Q: A tyrosine ends the target chain, at one edge of a binding site formed mostly by strands. The target is a DUF503 domain-containing protein from a candidate division Zixibacteria bacterium.

Target sequence: MVTVALRCRLELPGVGSLKEKRRILKSLMARLRNSFNISIAEVGDNDVLRTATLGAAVVANSSSFADQVIAKVVDRIKSEPELILADYQTELY

Starting minibinder sequence: MKLNVFFLGSFIIVQFIDPKSGEQYAMIFQIDKDNNAKPLSKFDKDGEKLPIDKKEAKKVLEELKKSGDLEEAIKKNLKLQ

Predicted complex (target, then binder):
């Protein structure tokens, strides 16, 4: 069993309220949970208006498969029109 | 119960073996605004998401408290705030 953790730093330049930020992030995370077997949530910067940190965990029996899932998750985040993926990191456990 | 514990902001990632079945699992907890850890998700060794049993989550959380891992997770999460 391997666990890969993903940390994403996001920018939301068009957001005018924390309520709007949470709506955008909640929608994204719900769609990601529906498409992938991941655990995902906002893990930092919760009260900062135009930035967010998402954390996700992928469990698999191989690092190759976990890395493939992570790559697809990152691609979906990059495709989101209301935000910018500023950077991301992965850690293998 | 033996835990392997990893931290990611407000996430606590816990790998463990169920002593009754011998099966390996991962459970993810999230630290809330009041510094309480709540179970978020559970996975089997193959990455399939499982329902969370409240009694099992409580046992894992008690082990995290006993080992000092919960206190460490809270301290690390506060440094990121």
């Amino acid at each position: 069993m391997v666990t890969v953790a993903l940390r994403c730093r996001l920018e939301l330049p068009g957001v005018g309220s924390l309520k709007e930020k949470r709506r955008i992030l909640k929608s994204l995370m719900a769609r990601l949970r529906n498409s992938f077997n991941i655990s995902i949530a906002e893990v930092g910067d919760n009260d900062v208006l135009r930035t967010a940190t998402l954390g996700a965990a992928v469990v698999a029996n191989s690092s190759s498969f976990a890395d493939q899932v992570i790559a697809k998750v990152v691609d979906r985040i990059k495709s989101e029109p209301e935000l910018i993926l500023a950077d991301y990191q992965t850690e293998l456990y | 119960m033996k835990l392997n514990v990893f931290f990611l902001g407000s996430f606590i990632i816990v790998q463990f073996i169920d002593p009754k079945s011998g099966e390996q699992y991962a459970m993810i907890f999230q630290i809330d605004k009041d510094n309480n850890a709540k179970p978020l998700s559970k996975f089997d060794k193959d990455g399939e998401k499982l329902p969370i049993d409240k009694k099992e989550a409580k046992k894992v959380l008690e082990e995290l408290k006993k080992s000092g891992d919960l206190e460490e997770a809270i301290k690390k999460n506060l440094k990121l705030q």

How do the two meet?

A: The binder lays its own strands against the target's. Binder F6 rests on that tyrosine, Y93, and binder S10 forms a backbone hydrogen bond with target V43. All structures and outcomes here are a model's predictions, plausible but never checked by measurement.

Q: Each variant mutates the binder and is compared with the reference, the best design so far. F43, on the fourth strand, lies against target N37, I38, S39 and V59. F43->W: keep or toss, binding-wise?

A: Keep; predicted binding improves, and this becomes the reference. W43 retains those contacts and adds a hydrogen bond to target S39. Tryptophan probably suits this partly polar patch because it combines a broad ring with an NH donor.

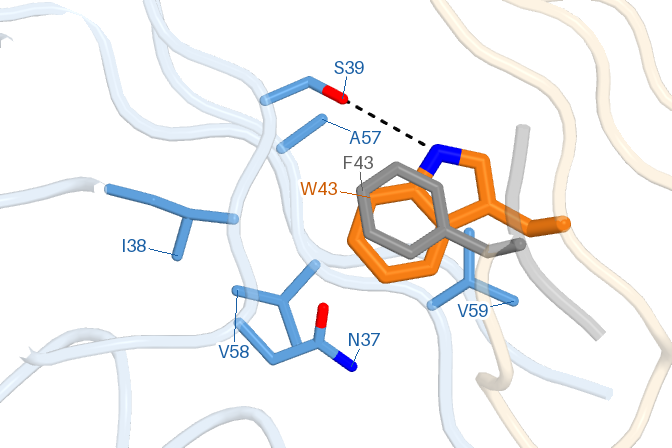
F43->W near target N37, I38, S39 and V59, with the old side chain gray, the new one orange and target residues blue. Each close-up shows one of several predicted models, with close polar atoms joined by dashes; the text goes by what most predictions agree on, which may be fewer bonds.

Q: F11, on the second strand, covers target I40, A41, V43, G55 and A56. How would F11->I change the binder's engagement with the target?

A: It leaves predicted engagement about unchanged, so the reference stands. I11 reaches only A41 and V43 of that patch, while binder I13 gains contact with target T3 and Y93. An aromatic ring seems dispensable here.

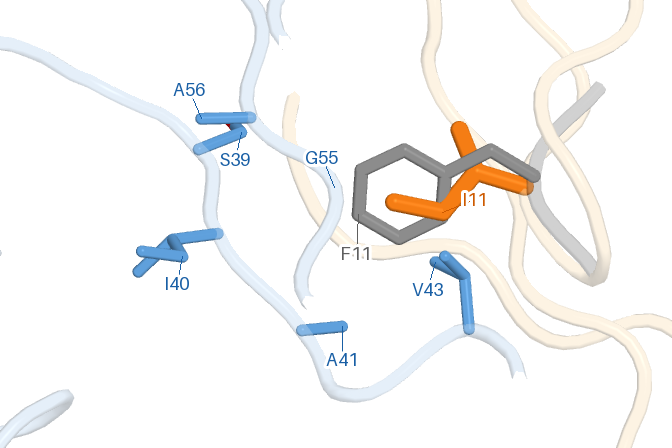
F11->I beside target I40, A41, V43, G55 and A56.

Q: L8, on the first strand, sits against target R7 and G55. Is L8->I an upgrade?

A: No, a large predicted downgrade. I8 keeps target R7 but trades G55 for A5. Branching nearer the backbone may fit less well in this reference, though so modest a shift hardly explains the size of the loss.

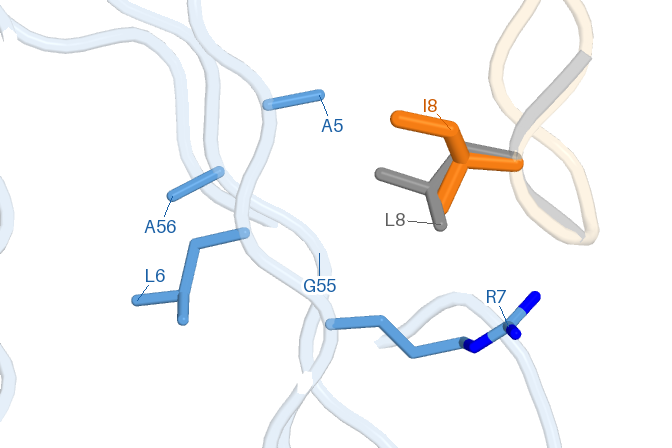
L8->I beside target A5, R7 and G55.

Q: I13, on the second strand, only grazes target T3, A5, A57 and Y93. Keep or toss I13->L?

A: Toss; computed binding worsens. L13 grazes the same residues, but binder W43 loses its hydrogen bond to target S39, and binder S10 its packing on target V43. Isoleucine favors strands and may help hold the binding face in shape.

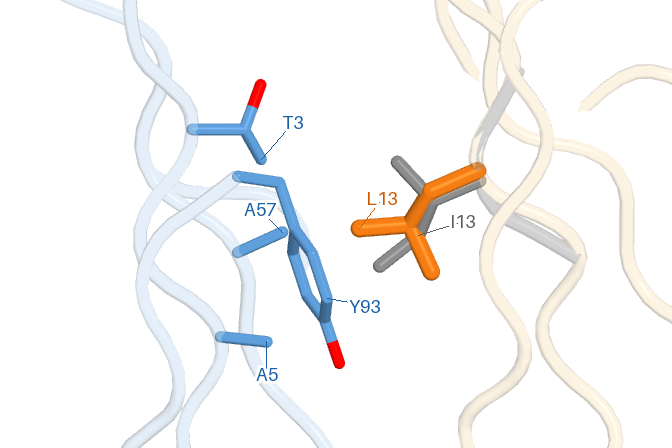
I13->L near target T3, A5, A57 and Y93.

Q: F11 still spans target I40, A41, V43, G55 and A56. What would F11->M do to engagement?

A: It strengthens it in the model, and M11 joins W43 in the reference. Methionine settles on target I40 and V43, a smaller footprint than before. A slimmer hydrophobic chain may sit more comfortably than the ring, though the contacts alone don't explain the gain.

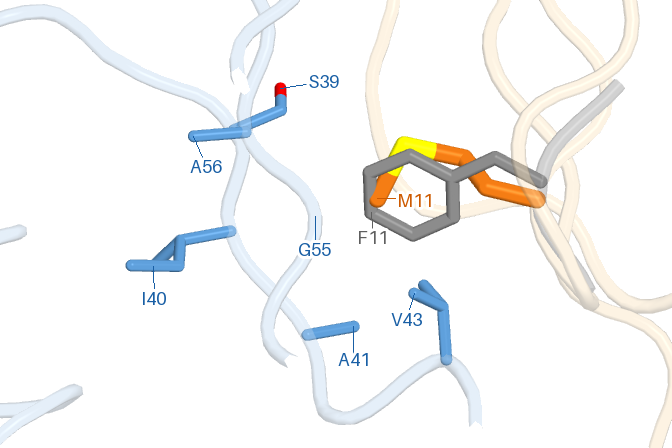
F11->M beside target I40, A41 and V43.

Q: N77, in the second helix, brushes target V43. Is N77->R an upgrade?

A: No, the prediction is a downgrade. R77 finds no lasting contact with the target. A long, charged chain may be a poor neighbor for valine, but the original contact is too faint to make that certain.

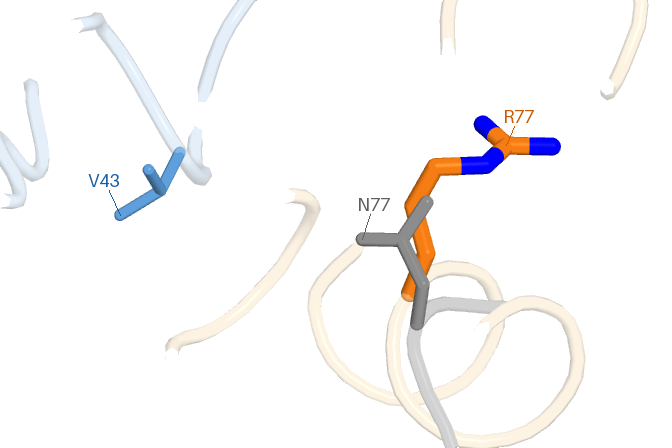
N77->R near target V43.

Q: K45, in a loop, lightly touches target M1, A60 and N61. Keep or toss K45->D?

A: Toss; binding is expected to worsen, even though the aspartate lies against target M1. The contacts offer no clear cause. One possibility is that a negative charge directly beside binder D46 unsettles the loop.

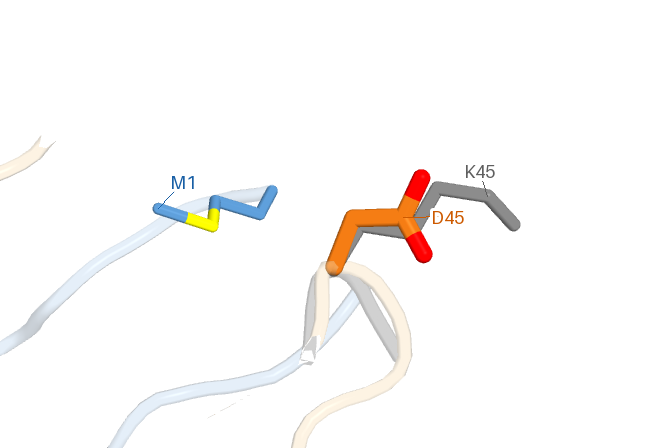
K45->D near target M1.

Q: F7, on the first strand, makes only glancing contact with target Y93. How would F7->K change engagement?

A: It weakens predicted engagement. The lysine just skims target R7. With so little direct contact at stake, the phenylalanine may matter mainly as hydrophobic support for the binder's own fold.

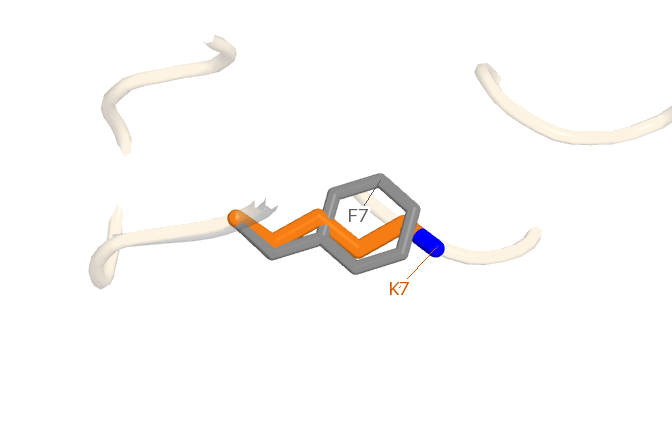
F7->K, with no target residue close enough to be drawn.

Q: K33 sits in a loop and has no stable contact with the target. Is K33->Y an upgrade?

A: No, more of a predicted sidegrade, and K33 stays. The tyrosine finds no lasting partner either, so its ring presumably has nothing to contribute.

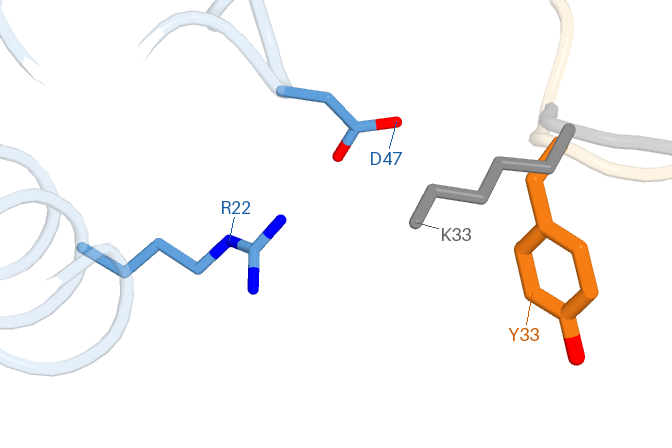
K33->Y with target R22 and D47.

Q: Q15, on the second strand, packs against target M1 and hydrogen-bonds to target T3. Keep or toss Q15->M?

A: Either; modelled binding is about the same, so Q15 remains. Methionine gives up the hydrogen bond but touches target Y93 as well as M1. The added nonpolar contact may offset the lost polar one.

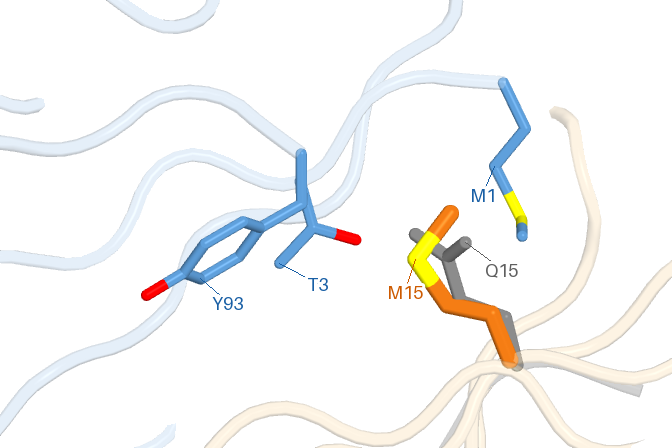
Q15->M beside target M1, T3 and Y93.

Q: Back to F7, at the fringe of target Y93. How would F7->R affect engagement?

A: The model has it weakening. Arginine likewise just brushes target Y93, and binder I13 gains contact with target T3. Both positive replacements fare worse, which fits the idea that this position needs a hydrophobic side chain.

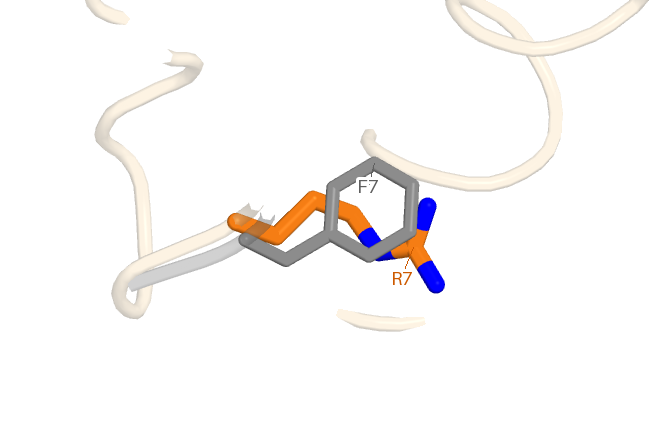
F7->R, with no target residue near enough to appear.

Q: I13 remains loosely surrounded by target T3, A5, A57 and Y93. Is I13->R an upgrade?

A: No, a large predicted downgrade, with no reliable bound arrangement from which to read contacts. A bulky, charged group probably cannot be accommodated among these uncharged residues. Since leucine also falls short, shape seems to matter along with hydrophobicity.

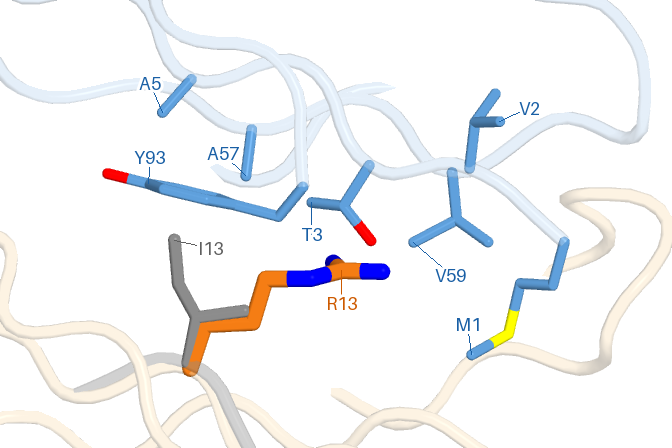
I13->R laid onto the earlier design's pose, near target T3, A5, A57 and Y93.

Q: S41, on the fourth strand, hydrogen-bonds to target S39. Keep or toss S41->D?

A: Keep; predicted binding improves, and the reference now carries M11, D41 and W43. Aspartate preserves the hydrogen bond and also packs against target S39, while binder W43 gains target V58. A carboxylate is a good acceptor for a serine hydroxyl, which may help seat this strand.

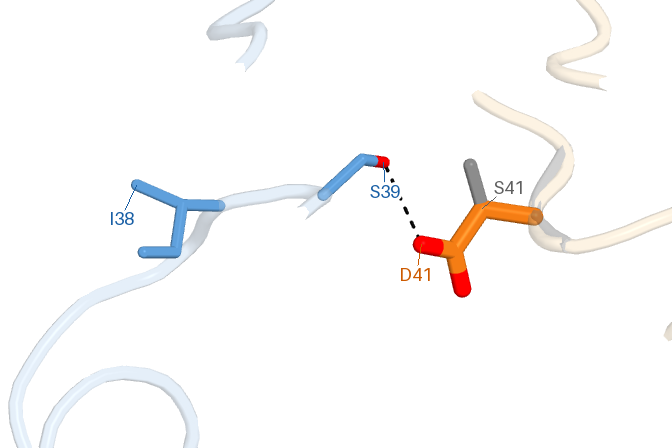
S41->D beside target I38 and S39.

Q: In this reference, M11 contacts target I40, A41 and V43. How would M11->L change engagement?

A: Computed engagement hardly moves, and M11 stays. Leucine keeps target A41 and V43 and exchanges I40 for G55. Unlike isoleucine, both side chains are unbranched next to the backbone, which may be what suits this patch.

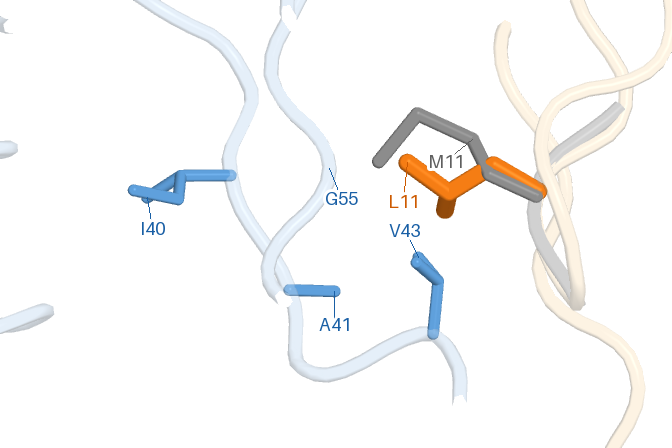
M11->L beside target I40, A41, V43 and G55.

Q: L8 still lies on target R7 and G55. With M11 and D41 present, is L8->I an upgrade?

A: No, this time a predicted sidegrade, so L8 is retained. I8 again touches target A5 and R7, and binder Q81 loses its hydrogen bond to the backbone of target V43. The earlier penalty apparently depends on the rest of the binder, but these variants cannot say whether M11, D41 or both soften it.

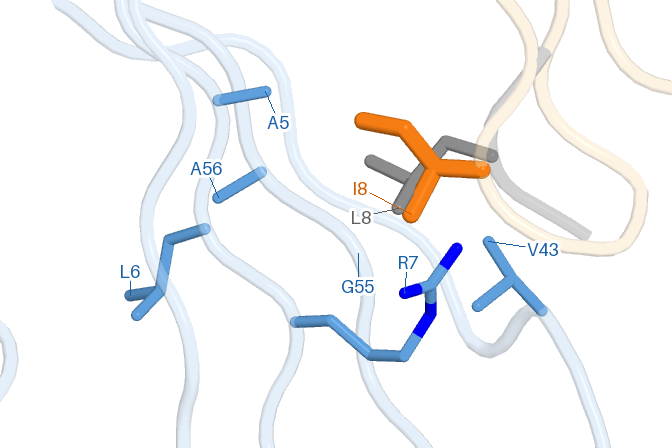
L8->I among target A5, R7, V43 and G55.

Q: S10, in a loop, packs on target V43 and shares a backbone hydrogen bond with it. Keep or toss S10->M?

A: Toss; modelled binding worsens. M10 preserves both interactions, and binder I13 and Q30 gain contact with target T3 and A41, respectively. However, binder Q81 loses its bond to the target V43 backbone. That bond also vanishes harmlessly with L8->I, so crowding of the loop by the larger side chain may be the better explanation.

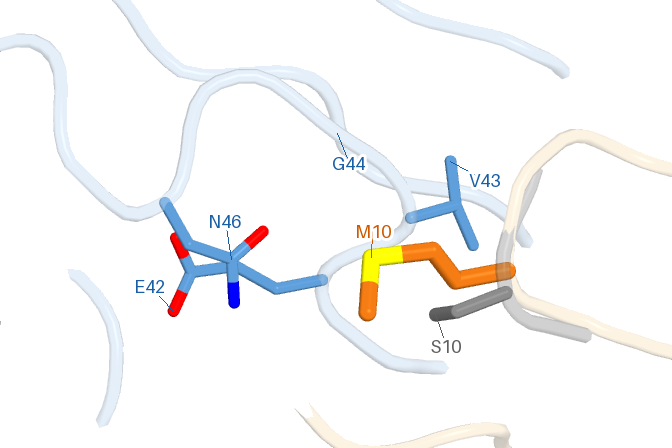
S10->M beside target E42, V43, G44 and N46.

Q: Y25, on the third strand, is only just in touch with target M1. What would Y25->R do to engagement?

A: It leaves it much the same in the prediction, and Y25 stays. R25 is similarly marginal. Binder Q24 gains a hydrogen bond to the backbone of target M1 while binder K45 stops packing on that residue, changes that may cancel.

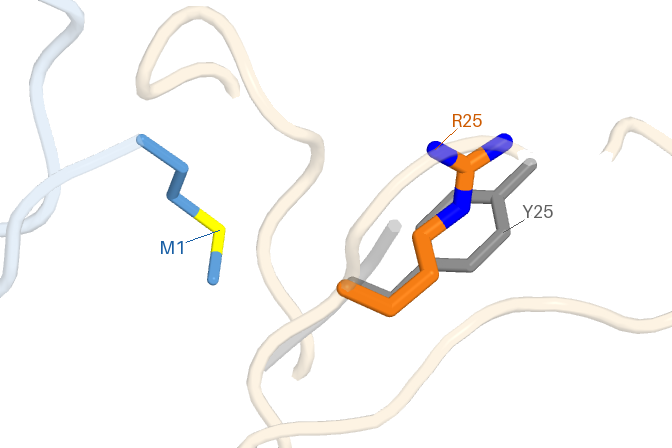
Y25->R near target M1.

Q: K49, in a loop, lies against target I38 and hydrogen-bonds to its backbone. Is K49->F an upgrade?

A: No, a sidegrade by prediction, so K49 stays. The ring loses that bond but rests on target N37 and I38, and binder E48 gains a hydrogen bond to N37. These gains seem to balance the loss.

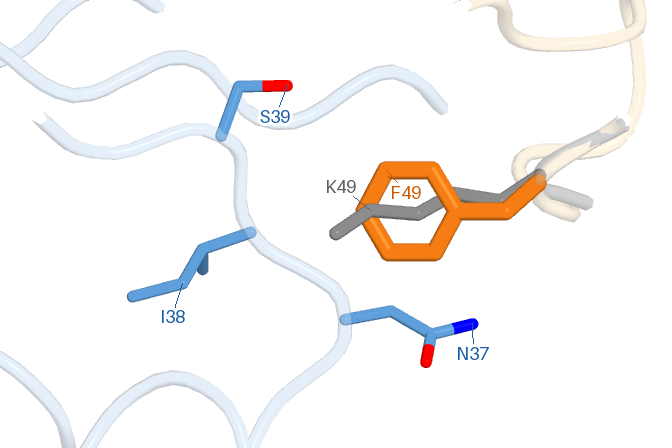
K49->F beside target N37, I38 and S39.

Q: Which design comes out best overall?

A: The one carrying F43->W, F11->M and S41->D. It is predicted to bind far better than the start, with a confidently modelled interface.

Final sequence: MKLNVFFLGSMIIVQFIDPKSGEQYAMIFQIDKDNNAKPLDKWDKDGEKLPIDKKEAKKVLEELKKSGDLEEAIKKNLKLQ

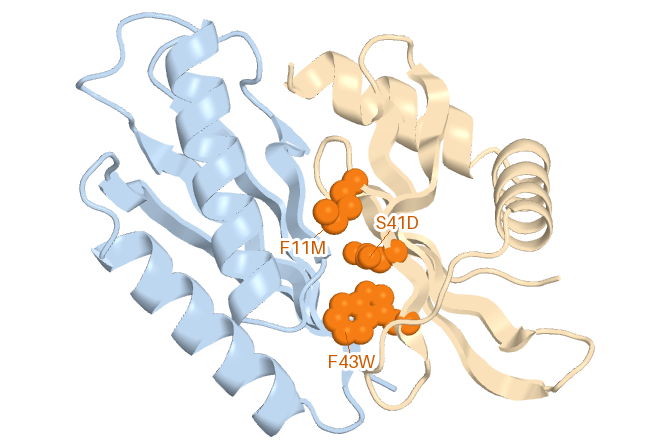
The whole final complex, with the target pale blue, the binder pale orange and side chains that differ from the start as orange spheres.

Q: What does this target want from a binder?

A: The predictions favor a close fit along the target stretch from N37 to V43. At binder position 43 they favor tryptophan, which spreads over target N37, I38, S39, V58 and V59 and hydrogen-bonds to S39. At 41 they favor aspartate, a short acceptor for the same serine. Position 11 does best with methionine or leucine against target A41 and V43, and position 10 with a small serine rather than methionine.

Around this center, binder F6 rests on target Y93, L8 on target R7 and G55, and Q30 bonds to the backbone of target E42. L8 is the safer choice over isoleucine, while F6 and Q30 are untested. Binder positions 15 and 49 tolerate trading a hydrogen bond for nonpolar packing, and the substitutions at 25 and 33 make little difference.

The predictions argue against positive side chains at binder positions 7, 13 and 77, aspartate at 45, and even leucine at 13. They favor keeping F7 and I13, although both touch the target only lightly.